The target was a ribosomal protein eL8/eL30/eS12/Gadd45 domain-containing protein from Acholeplasmataceae.

Target sequence: MEKTSALQVLGLANRANELVLGYDPVLSSIQKNKVKLVLIASDASSKTKDTFSKKCFFYKIEMLVVFTSSELSQALGRKTKIVGIKDQGFGELIKKRIEVK

Starting antibody Fv: VH: QVQLQETGGGLVQPGGSMKISCVTSGFSSIPQDISWVRQSPGKGLEWVAEITNAVPDYTTYYAPSVKGRFTVSRDDSQNMVYLQMNNLRAEDTGIYYCAQEGEEGDTLEYWGQGTTVTVSS VL: DIVLTQTPLTLPVSPGQRATISCRASQSLIYQGFNYVNWYQQKPGQPPKLLVHAASKLQSGVPARFSGSGSGTDFTLTIHPVEPEDFATYYCQQTAQTPYTFGGGTKLEIK

Predicted complex (target, then binder):
């Protein structure tokens, strides 16, 4: 697993304004079909993971639980446990980097 | 059902040190990001510090007024969060609350009853 | 640091009336379309209680007579009608950036 490489791509996506950060903004973006991939921090509560899992399933958006909130927050420069990726290309690249590419 | 309880407050001289504690309890996976908030007549409510629940690499955040003097830590095996306060000043006097973050990540949903810290000669 | 200014400091009001409490931020509290403002109620001898998050979203169990509104830098908490149990101090809080900061409070008093 190449978490560092995936987190660097996530940082690039953030600088490109292709991310949505936070509970409410990401939940809204799922419901409006504005995100292609959702990342939930591994240390998010079971209730939060359940809420987003159900929403992502309903709206047919992929959800991954790979990074801690510390890793996400450090990569993005803002405390966050929930990230939505707007761009399909960045989403696919992040997934490939997680899979040890 | 989430409950928080602060302990360890009391009287301390300026320049002294004090450690206060927060015991957390509950039956479900409620977020364990914990903030310390203090309250004084002169400054009202003031956010002081936070520690996240990101095992194993907990992240801490501090208000500028306490950075370098206060250290927040946790012992998850005992459901305890601590605030070590060093080089205390009169303006650190107040009621210290521990509060647990809500699901939204930026709210303080569950609060303890507070413990009083008095910094006086 | 973001400064929150609450007005008035003290608000005398009779039960049944409308109370409006203002919170003004030194800079915008909007991030990605959401206003990062919370409102808390505090009664003597008790910790603060969360009433509103994201400027206008009522917490579970909070009576509908409470409402939050505003955007950017100007926010209000409205209580209508005021009930006897509502006499308390109210605080706004911003969480748009660290350090998180609170307003100075507004004490709602019986007239």
């Amino acid at each position: 697993m190449e978490k560092t490489s995936a987190l660097q791509v996530l940082g690039l996506a953030n600088r490109a304004n292709e991310l949505v950060l936070g509970y409410d903004p990401v939940l809204s973006s799922i419901q409006k079909n504005k995100v292609k991939l959702v990342l939930i921090a591994s240390d998010a509560s079971s209730k939060t993971k359940d809420t987003f899992s159900k929403k992502c399933f309903f709206y047919k958006i992929e959800m991954l639980v790979v990074f801690t909130s510390s890793e996400l927050s450090q990569a993005l420069g803002r405390k966050t446990k929930i990230v939505g990726i707007k761009d399909q290309g960045f989403g696919e690249l992040i997934k490939k980097r997680i899979e040890v590419k | 059902q989430v409950q928080l309880q602060e302990t360890g407050g009391g009287l301390v001289q300026p320049g002294g040190s004090m450690k206060i504690s927060c015991v957390t309890s509950g039956f479900s996976s409620i977020p364990q990001d914990i903030s310390w908030v203090r309250q004084s007549p002169g400054k009202g409510l003031e956010w002081v510090a936070e520690i996240t629940n990101a095992v194993p690499d907990y992240t801490t955040y501090y208000a500028p007024s306490v950075k370098g003097r206060f250290t927040v830590s946790r012992d998850d095996s005992q459901n305890m969060v601590y605030l070590q306060m060093n080089n205390l000043r009169a303006e650190d006097t107040g009621i210290y609350y521990c509060a647990q973050e809500g699901e939204e990540g930026d709210t303080l949903e569950y609060w303890g009853q507070g413990t009083t810290v008095t910094v006086s000669s | 640091d973001i400064v929150l200014t609450q007005t008035p400091l003290t608000l005398p009001v009779s039960p049944g009336q409308r109370a409006t409490i203002s919170c003004r931020a030194s800079q915008s509290l909007i991030y990605q379309g959401f206003n990062y403002v919370n409102w808390y109620q505090q009664k003597p001898g008790q910790p603060p209680k969360l009433l509103v998050h994201a400027a206008s979203k009522l917490q579970s169990g909070v009576p509908a007579r409470f409402s939050g509104s505003g955007s950017g830098t100007d926010f209000t908490l409205t209580i209508h009608p005021v009930e006897p149990e509502d006499f308390a101090t109210y605080y706004c809080q911003q969480t748009a950036q660290t350090p998180y900061t609170f307003g100075g409070g507004t004490k709602l008093e019986i007239k």

Every structure and binding outcome described here was predicted by computation, not measured.

## Trial 1: H:D33Y/H:T52E/H:D106F

Think of H:D33Y/H:T52E/H:D106F as a predicted downgrade from the starting design, the first template. (H: and L: mark the binder's heavy and light chains, each numbered sequentially; unprefixed residues are the target's.) In CDR-H1, H:D33 had formed salt bridges with K79 and K81, whereas tyrosine only rested against K79. H:F106 also reached K79, H:E52 grazed S70, and H:N53 lost its hydrogen bonds to D43 and K81. Lost charge pairing was a plausible cost, though no single substitution could be blamed.

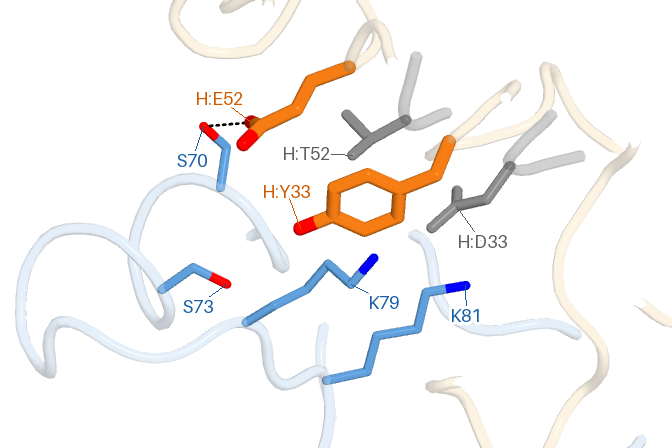
H:D33Y/H:T52E near the target's S70, S73, K79 and K81, with old side chains gray, new ones orange and target residues blue. Here and below, any dashes link polar atoms that lie close in one sampled model; the text goes by what most predictions agree on, which may be fewer bonds.

## Trial 2: H:G105H

Modeling suggested that, upon H:G105H, the binder lost affinity for the target. This CDR-H3 glycine had only brushed K79. Histidine hydrogen-bonded to D24, and neighboring H:E104 settled against Y23. These added contacts did not explain the decline.

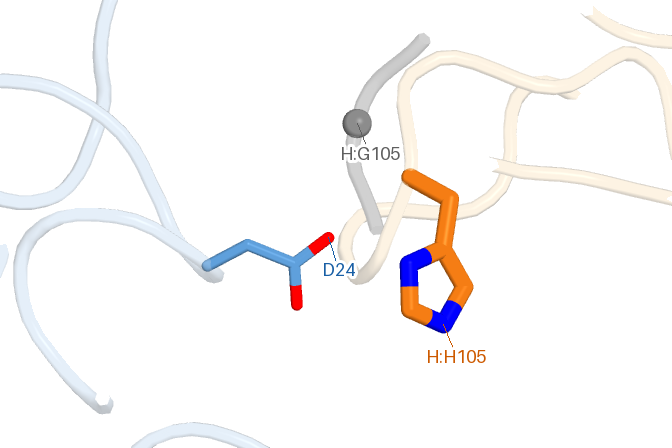
H:G105H and the target's D24, with the old binder laid onto the new pose.

## Trial 3: H:E50A/L:Y36I/L:K57Q

Next came H:E50A/L:Y36I/L:K57Q, predicted to bind far more loosely than the template. The complex could not be modeled reliably. Previously, H:E50 in CDR-H2 had formed a salt bridge with K79, L:K57 in CDR-L2 had formed one with D24, and L:Y36 had lightly touched L21 and P25. Neutralizing both charged residues may have removed too much of what held the binder in place.

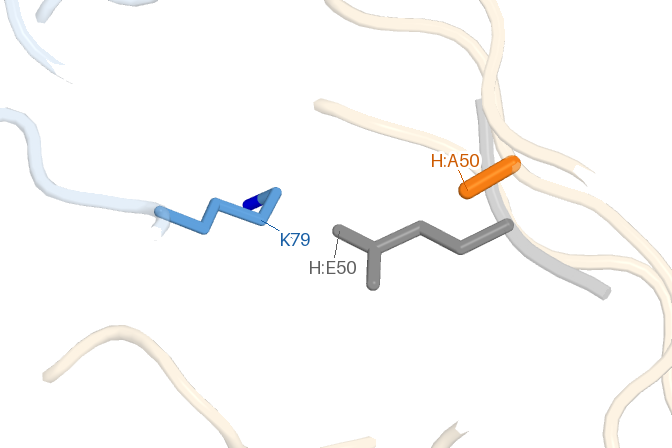
H:E50A beside the target's K79.

## Trial 4: L:Y36L

L:Y36L amounted to a downgrade in predicted binding. The CDR-L1 tyrosine had skimmed L21 and P25, while leucine skimmed R78 instead. Nearby, L:Q32 lost contact with P25, and L:K57 lay against D24 without its salt bridge. The ring may have supported its neighbors despite touching little of the target itself.

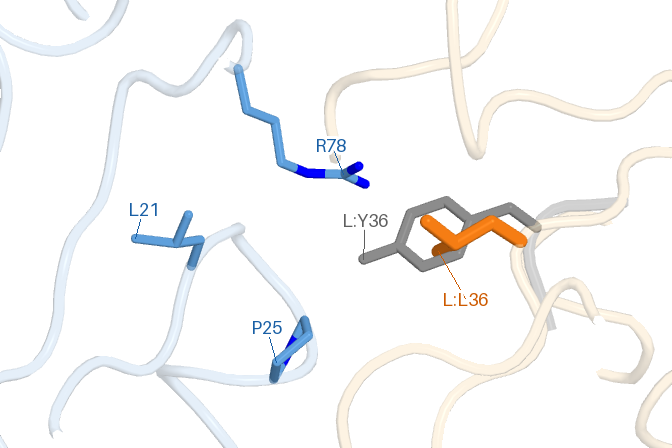
L:Y36L with the target's L21, P25 and R78.

## Trial 5: H:G105H/L:Y31F/L:A96N

With H:G105H/L:Y31F/L:A96N, modeling suggested that the binder gained affinity, and this design became the template. In CDR-L3, L:N96 kept alanine's backbone hydrogen bond to R78 and added one through its polar side chain. L:F31 lay against L21 and R78 just as tyrosine had. H:H105 pressed against D24 and hydrogen-bonded to it, while H:E103 moved from K47 toward A44 and S45.

Since H:G105H alone had been unfavorable, the gain probably depended on one or both light-chain substitutions.

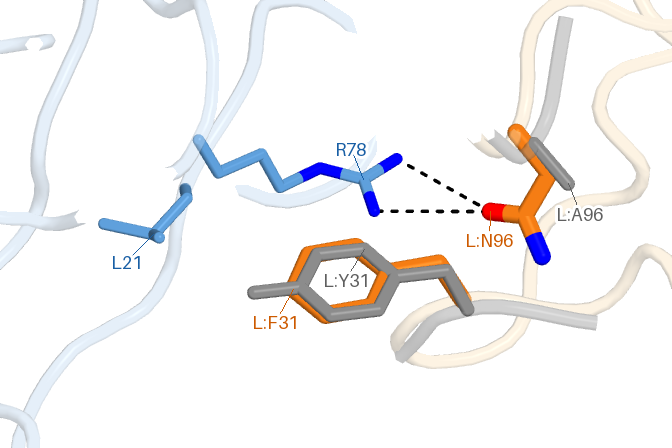
L:Y31F/L:A96N with the target's L21 and R78.

## Trial 6: H:E104D

Evaluating H:E104D gave a looser predicted binder than the template. The CDR-H3 glutamate had leaned on Y23 and hydrogen-bonded to it. The shorter aspartate did neither and sat near the similarly charged D24, while H:E103 lost its close fit against K81. In this setting, reduced reach and charge repulsion were plausible costs.

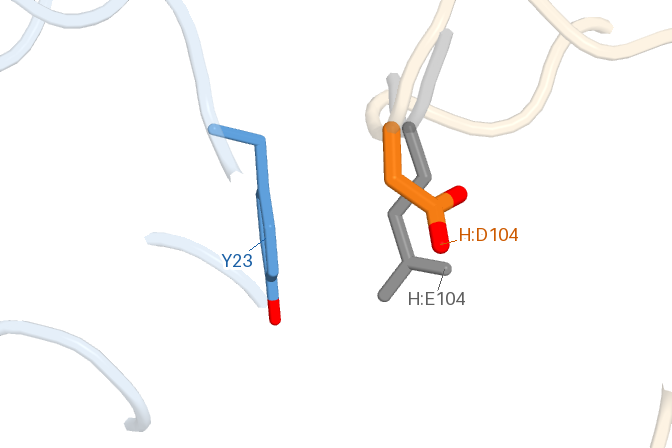
H:E104D beside the target's Y23.

## Trial 7: H:I30V/L:F34Y

Think of H:I30V/L:F34Y as a large predicted downgrade. In CDR-L1, L:F34 had covered D24, P25 and S28 on a target helix, and tyrosine retained only D24 and P25. CDR-H1 position H:30 merely traded a glancing contact with S46 for one with D43. H:E103 also lost contacts with A44, the S45 backbone and K81. The added hydroxyl may have suited the site poorly, but its effect could not be separated from the valine's.

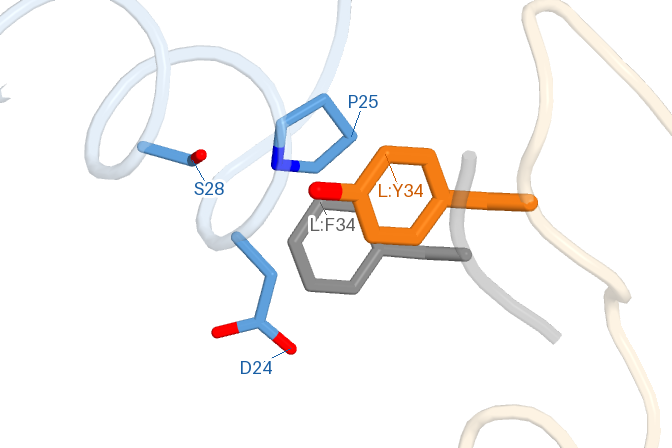
L:F34Y against the target's D24, P25 and S28.

## Trial 8: H:E103K/H:E104Q

Modeling suggested that, upon H:E103K/H:E104Q, the binder roughly retained its affinity. The template stayed unchanged. H:E103 had hydrogen-bonded to S45 and T48 and formed a salt bridge with K81, whereas lysine only grazed K47. H:Q104 let go of Y23.

The binder also shifted position, losing the bridge from H:D33 to K79 while H:T52 and H:T59 gained hydrogen bonds to D43. That different arrangement may have offset the losses.

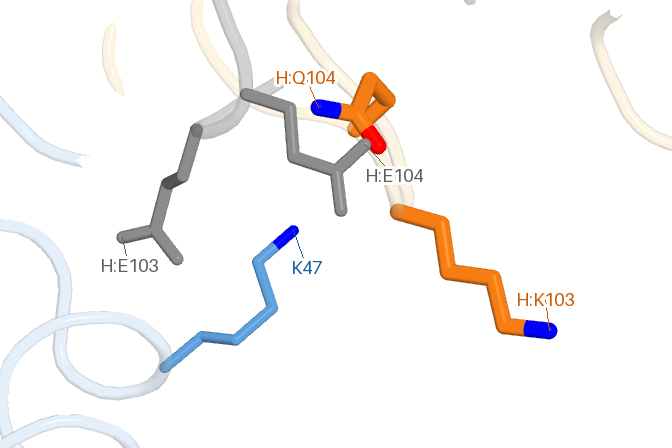
H:E103K/H:E104Q and the target's K47, with the old binder laid onto the new pose.

## Trial 9: H:D33Y

Here H:D33Y was evaluated alone, and the resulting binder was predicted to be looser than the template. Tyrosine lay against K79 and K81 and hydrogen-bonded to D43 and S69, but gave up aspartate's salt bridges. H:E103 also slipped from A44 and the S45 backbone. As in trial 1, a small acid seemed to suit these lysines better than a bulky neutral ring.

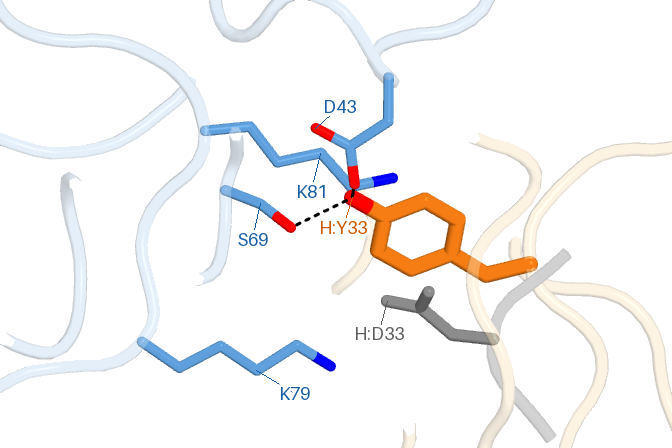
H:D33Y among the target's D43, S69, K79 and K81.

## Trial 10: H:I30R/H:E50K

H:I30R/H:E50K was a severe downgrade to predicted binding, and no trustworthy arrangement of the complex emerged. H:I30 had made only faint contact with S46, but H:E50 had paired with K79. Reversing that charge would be expected to turn attraction into repulsion, although the new arginine could also have contributed.

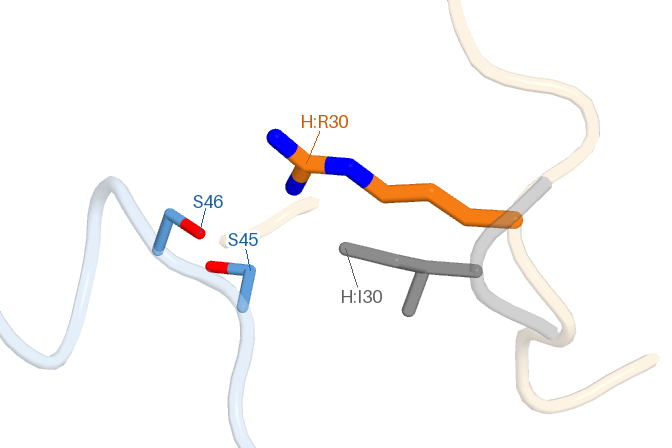
H:I30R near the target's S45 and S46, with the variant laid onto the earlier design's pose.

## Trial 11: H:E104D/H:D106F

Upon H:E104D/H:D106F, the modeled binder gained affinity and became the template. In CDR-H3, H:D106 had by now formed a salt bridge with K79, and phenylalanine lay against that lysine instead. L:Y100 gained a hydrogen bond to K79, while H:D33 lost its bridge to it. H:D104 touched Y23 without glutamate's hydrogen bond and sat close to the negative D24.

Because H:E104D alone had hurt, the comparison pointed to H:D106F. With H:E50 and H:E101 available to balance its charge, K79 may have benefited more from a ring along its hydrocarbon stem. That benefit could depend on context, since trial 1 had also contained H:D106F.

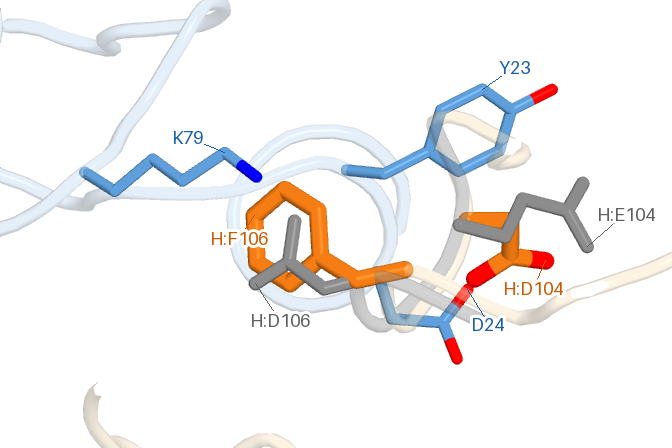
H:E104D/H:D106F with the target's Y23, D24 and K79.

## Trial 12: H:S29K/H:A54S/L:K57H

The next candidate, H:S29K/H:A54S/L:K57H, was a looser predicted binder than the template. The backbone of H:S29 had hydrogen-bonded to S46 and K47, but lysine there held no lasting contact. L:H57, shorter than lysine and usually uncharged, lost the D24 salt bridge. In CDR-H2, H:S54 added a hydrogen bond to D43, though H:D33 now approached that same negative residue. The losses apparently outweighed the gains.

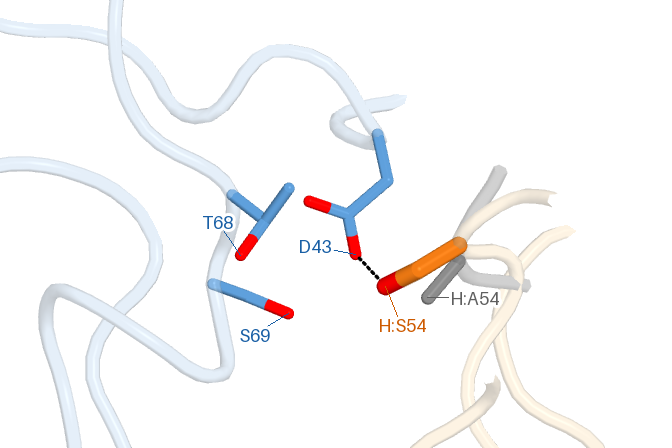
H:A54S with the target's D43, T68 and S69.

## Trial 13: H:H105R

Think of H:H105R as a step down in predicted binding. Arginine replaced histidine's hydrogen bond to D24 with a salt bridge and also touched Y23. However, L:K57 lost its own bridge to D24, and L:Q32 left P25. The arginine may have competed for an acid that already had a partner, displacing an interaction as it added one.

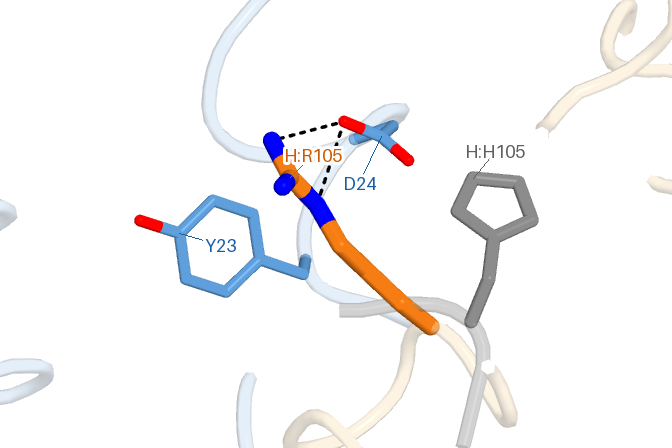
H:H105R beside the target's Y23 and D24.

## Trial 14: H:E103V/H:D104K

Modeling suggested that, upon H:E103V/H:D104K, the binder lost a great deal of affinity. Valine could make neither glutamate's hydrogen bonds to S45 and T48 nor its salt bridge to K81, and only brushed Y23 and T48. H:K104 stayed against Y23 and removed the like-charge encounter with D24, but L:Y100 lost its bond to K79. Losing H:E103 was the likelier cost, here without the repositioning seen in trial 8.

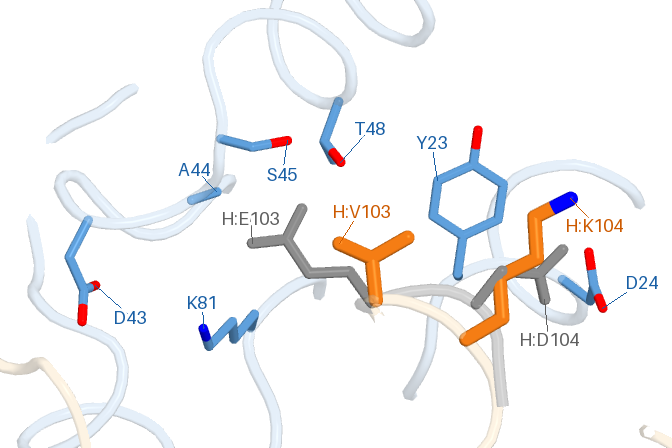
H:E103V/H:D104K among the target's Y23, D24, D43, A44, S45, T48 and K81.

## Trial 15: L:K57R

When L:K57R was evaluated, the binder was predicted to be tighter, and it became the template. Both lysine and arginine formed a salt bridge with D24, so the contacts alone did not explain the gain. Arginine's longer reach and flat, charged head may have fitted the carboxylate better.

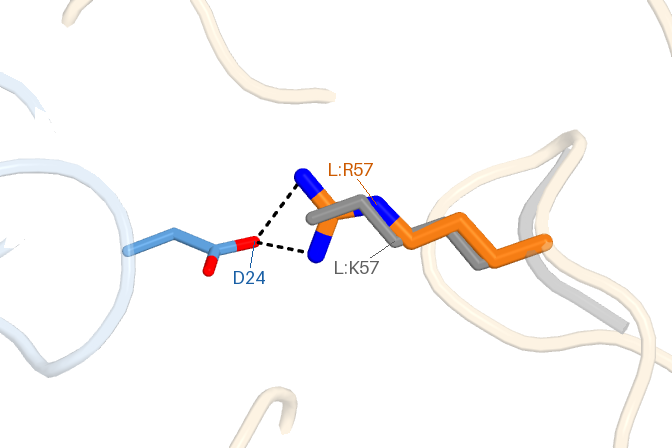
L:K57R beside the target's D24.

## Trial 16: H:E50Y/H:E103S/L:F34Y

H:E50Y/H:E103S/L:F34Y amounted to a large predicted downgrade. H:Y50 touched K79 but could not form glutamate's salt bridge. H:S103 only skimmed T48, giving up the bonds to S45, T48 and K81, although H:D104 took over some contact with the latter two. L:Y34 kept phenylalanine's contacts and added a hydrogen bond to the D24 backbone. Removing both acids facing the lysines was a plausible cause, though no substitution was isolated.

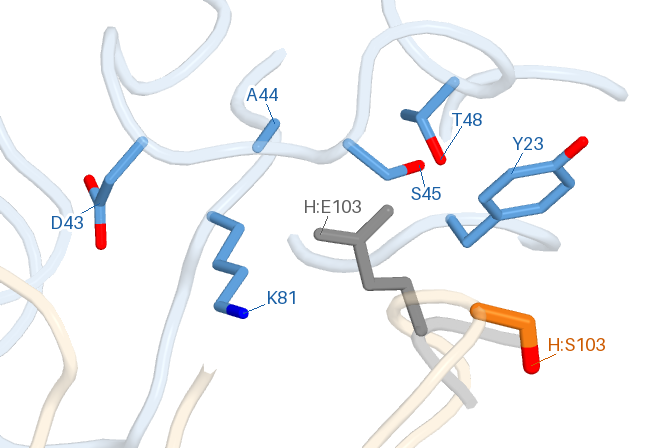
H:E103S with the target's Y23, D43, A44, S45, T48 and K81.

## The final design

The best design came from trial 15 and carried H:E104D/H:G105H/H:D106F/L:Y31F/L:K57R/L:A96N. It was predicted to bind far better than the starting antibody, with a confidently modeled interface.

Final sequence: VH: QVQLQETGGGLVQPGGSMKISCVTSGFSSIPQDISWVRQSPGKGLEWVAEITNAVPDYTTYYAPSVKGRFTVSRDDSQNMVYLQMNNLRAEDTGIYYCAQEGEDHFTLEYWGQGTTVTVSS VL: DIVLTQTPLTLPVSPGQRATISCRASQSLIFQGFNYVNWYQQKPGQPPKLLVHAASRLQSGVPARFSGSGSGTDFTLTIHPVEPEDFATYYCQQTNQTPYTFGGGTKLEIK

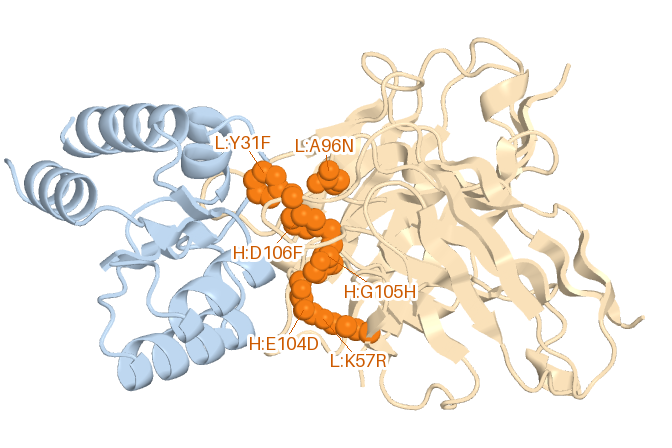
The final complex, with the target pale blue, the binder pale orange and side chains that differ from the start as orange spheres.

## What this target wants

The predictions favored acids around the target's lysines: H:E50 and H:E101 for K79, and H:D33 and H:E103 for K81, with H:E103 also hydrogen-bonding to S45 and T48. Alongside those charges, K79 suited aromatic neighbors in H:F106, H:Y61 and L:Y100. D24 was best served by arginine at L:57, with histidine rather than another arginine at H:105.

The rest of the favored interface combined rings and polar groups. L:F31 lay against L21 and R78, and L:F34 covered D24, P25 and S28. L:N96 hydrogen-bonded to R78, L:Q32 to the backbone of L19 and L21, and the H:S29 backbone to S46 and K47.

The predictions argued against tyrosine at H:33 and leucine at L:36. Replacing H:E50 or introducing L:F34Y always accompanied large predicted losses, though only in combinations, and replacing H:E103 was tolerated only when the binder shifted. H:G105H and H:E104D were each unfavorable alone, so the predictions supported them only together with the substitutions that accompanied them.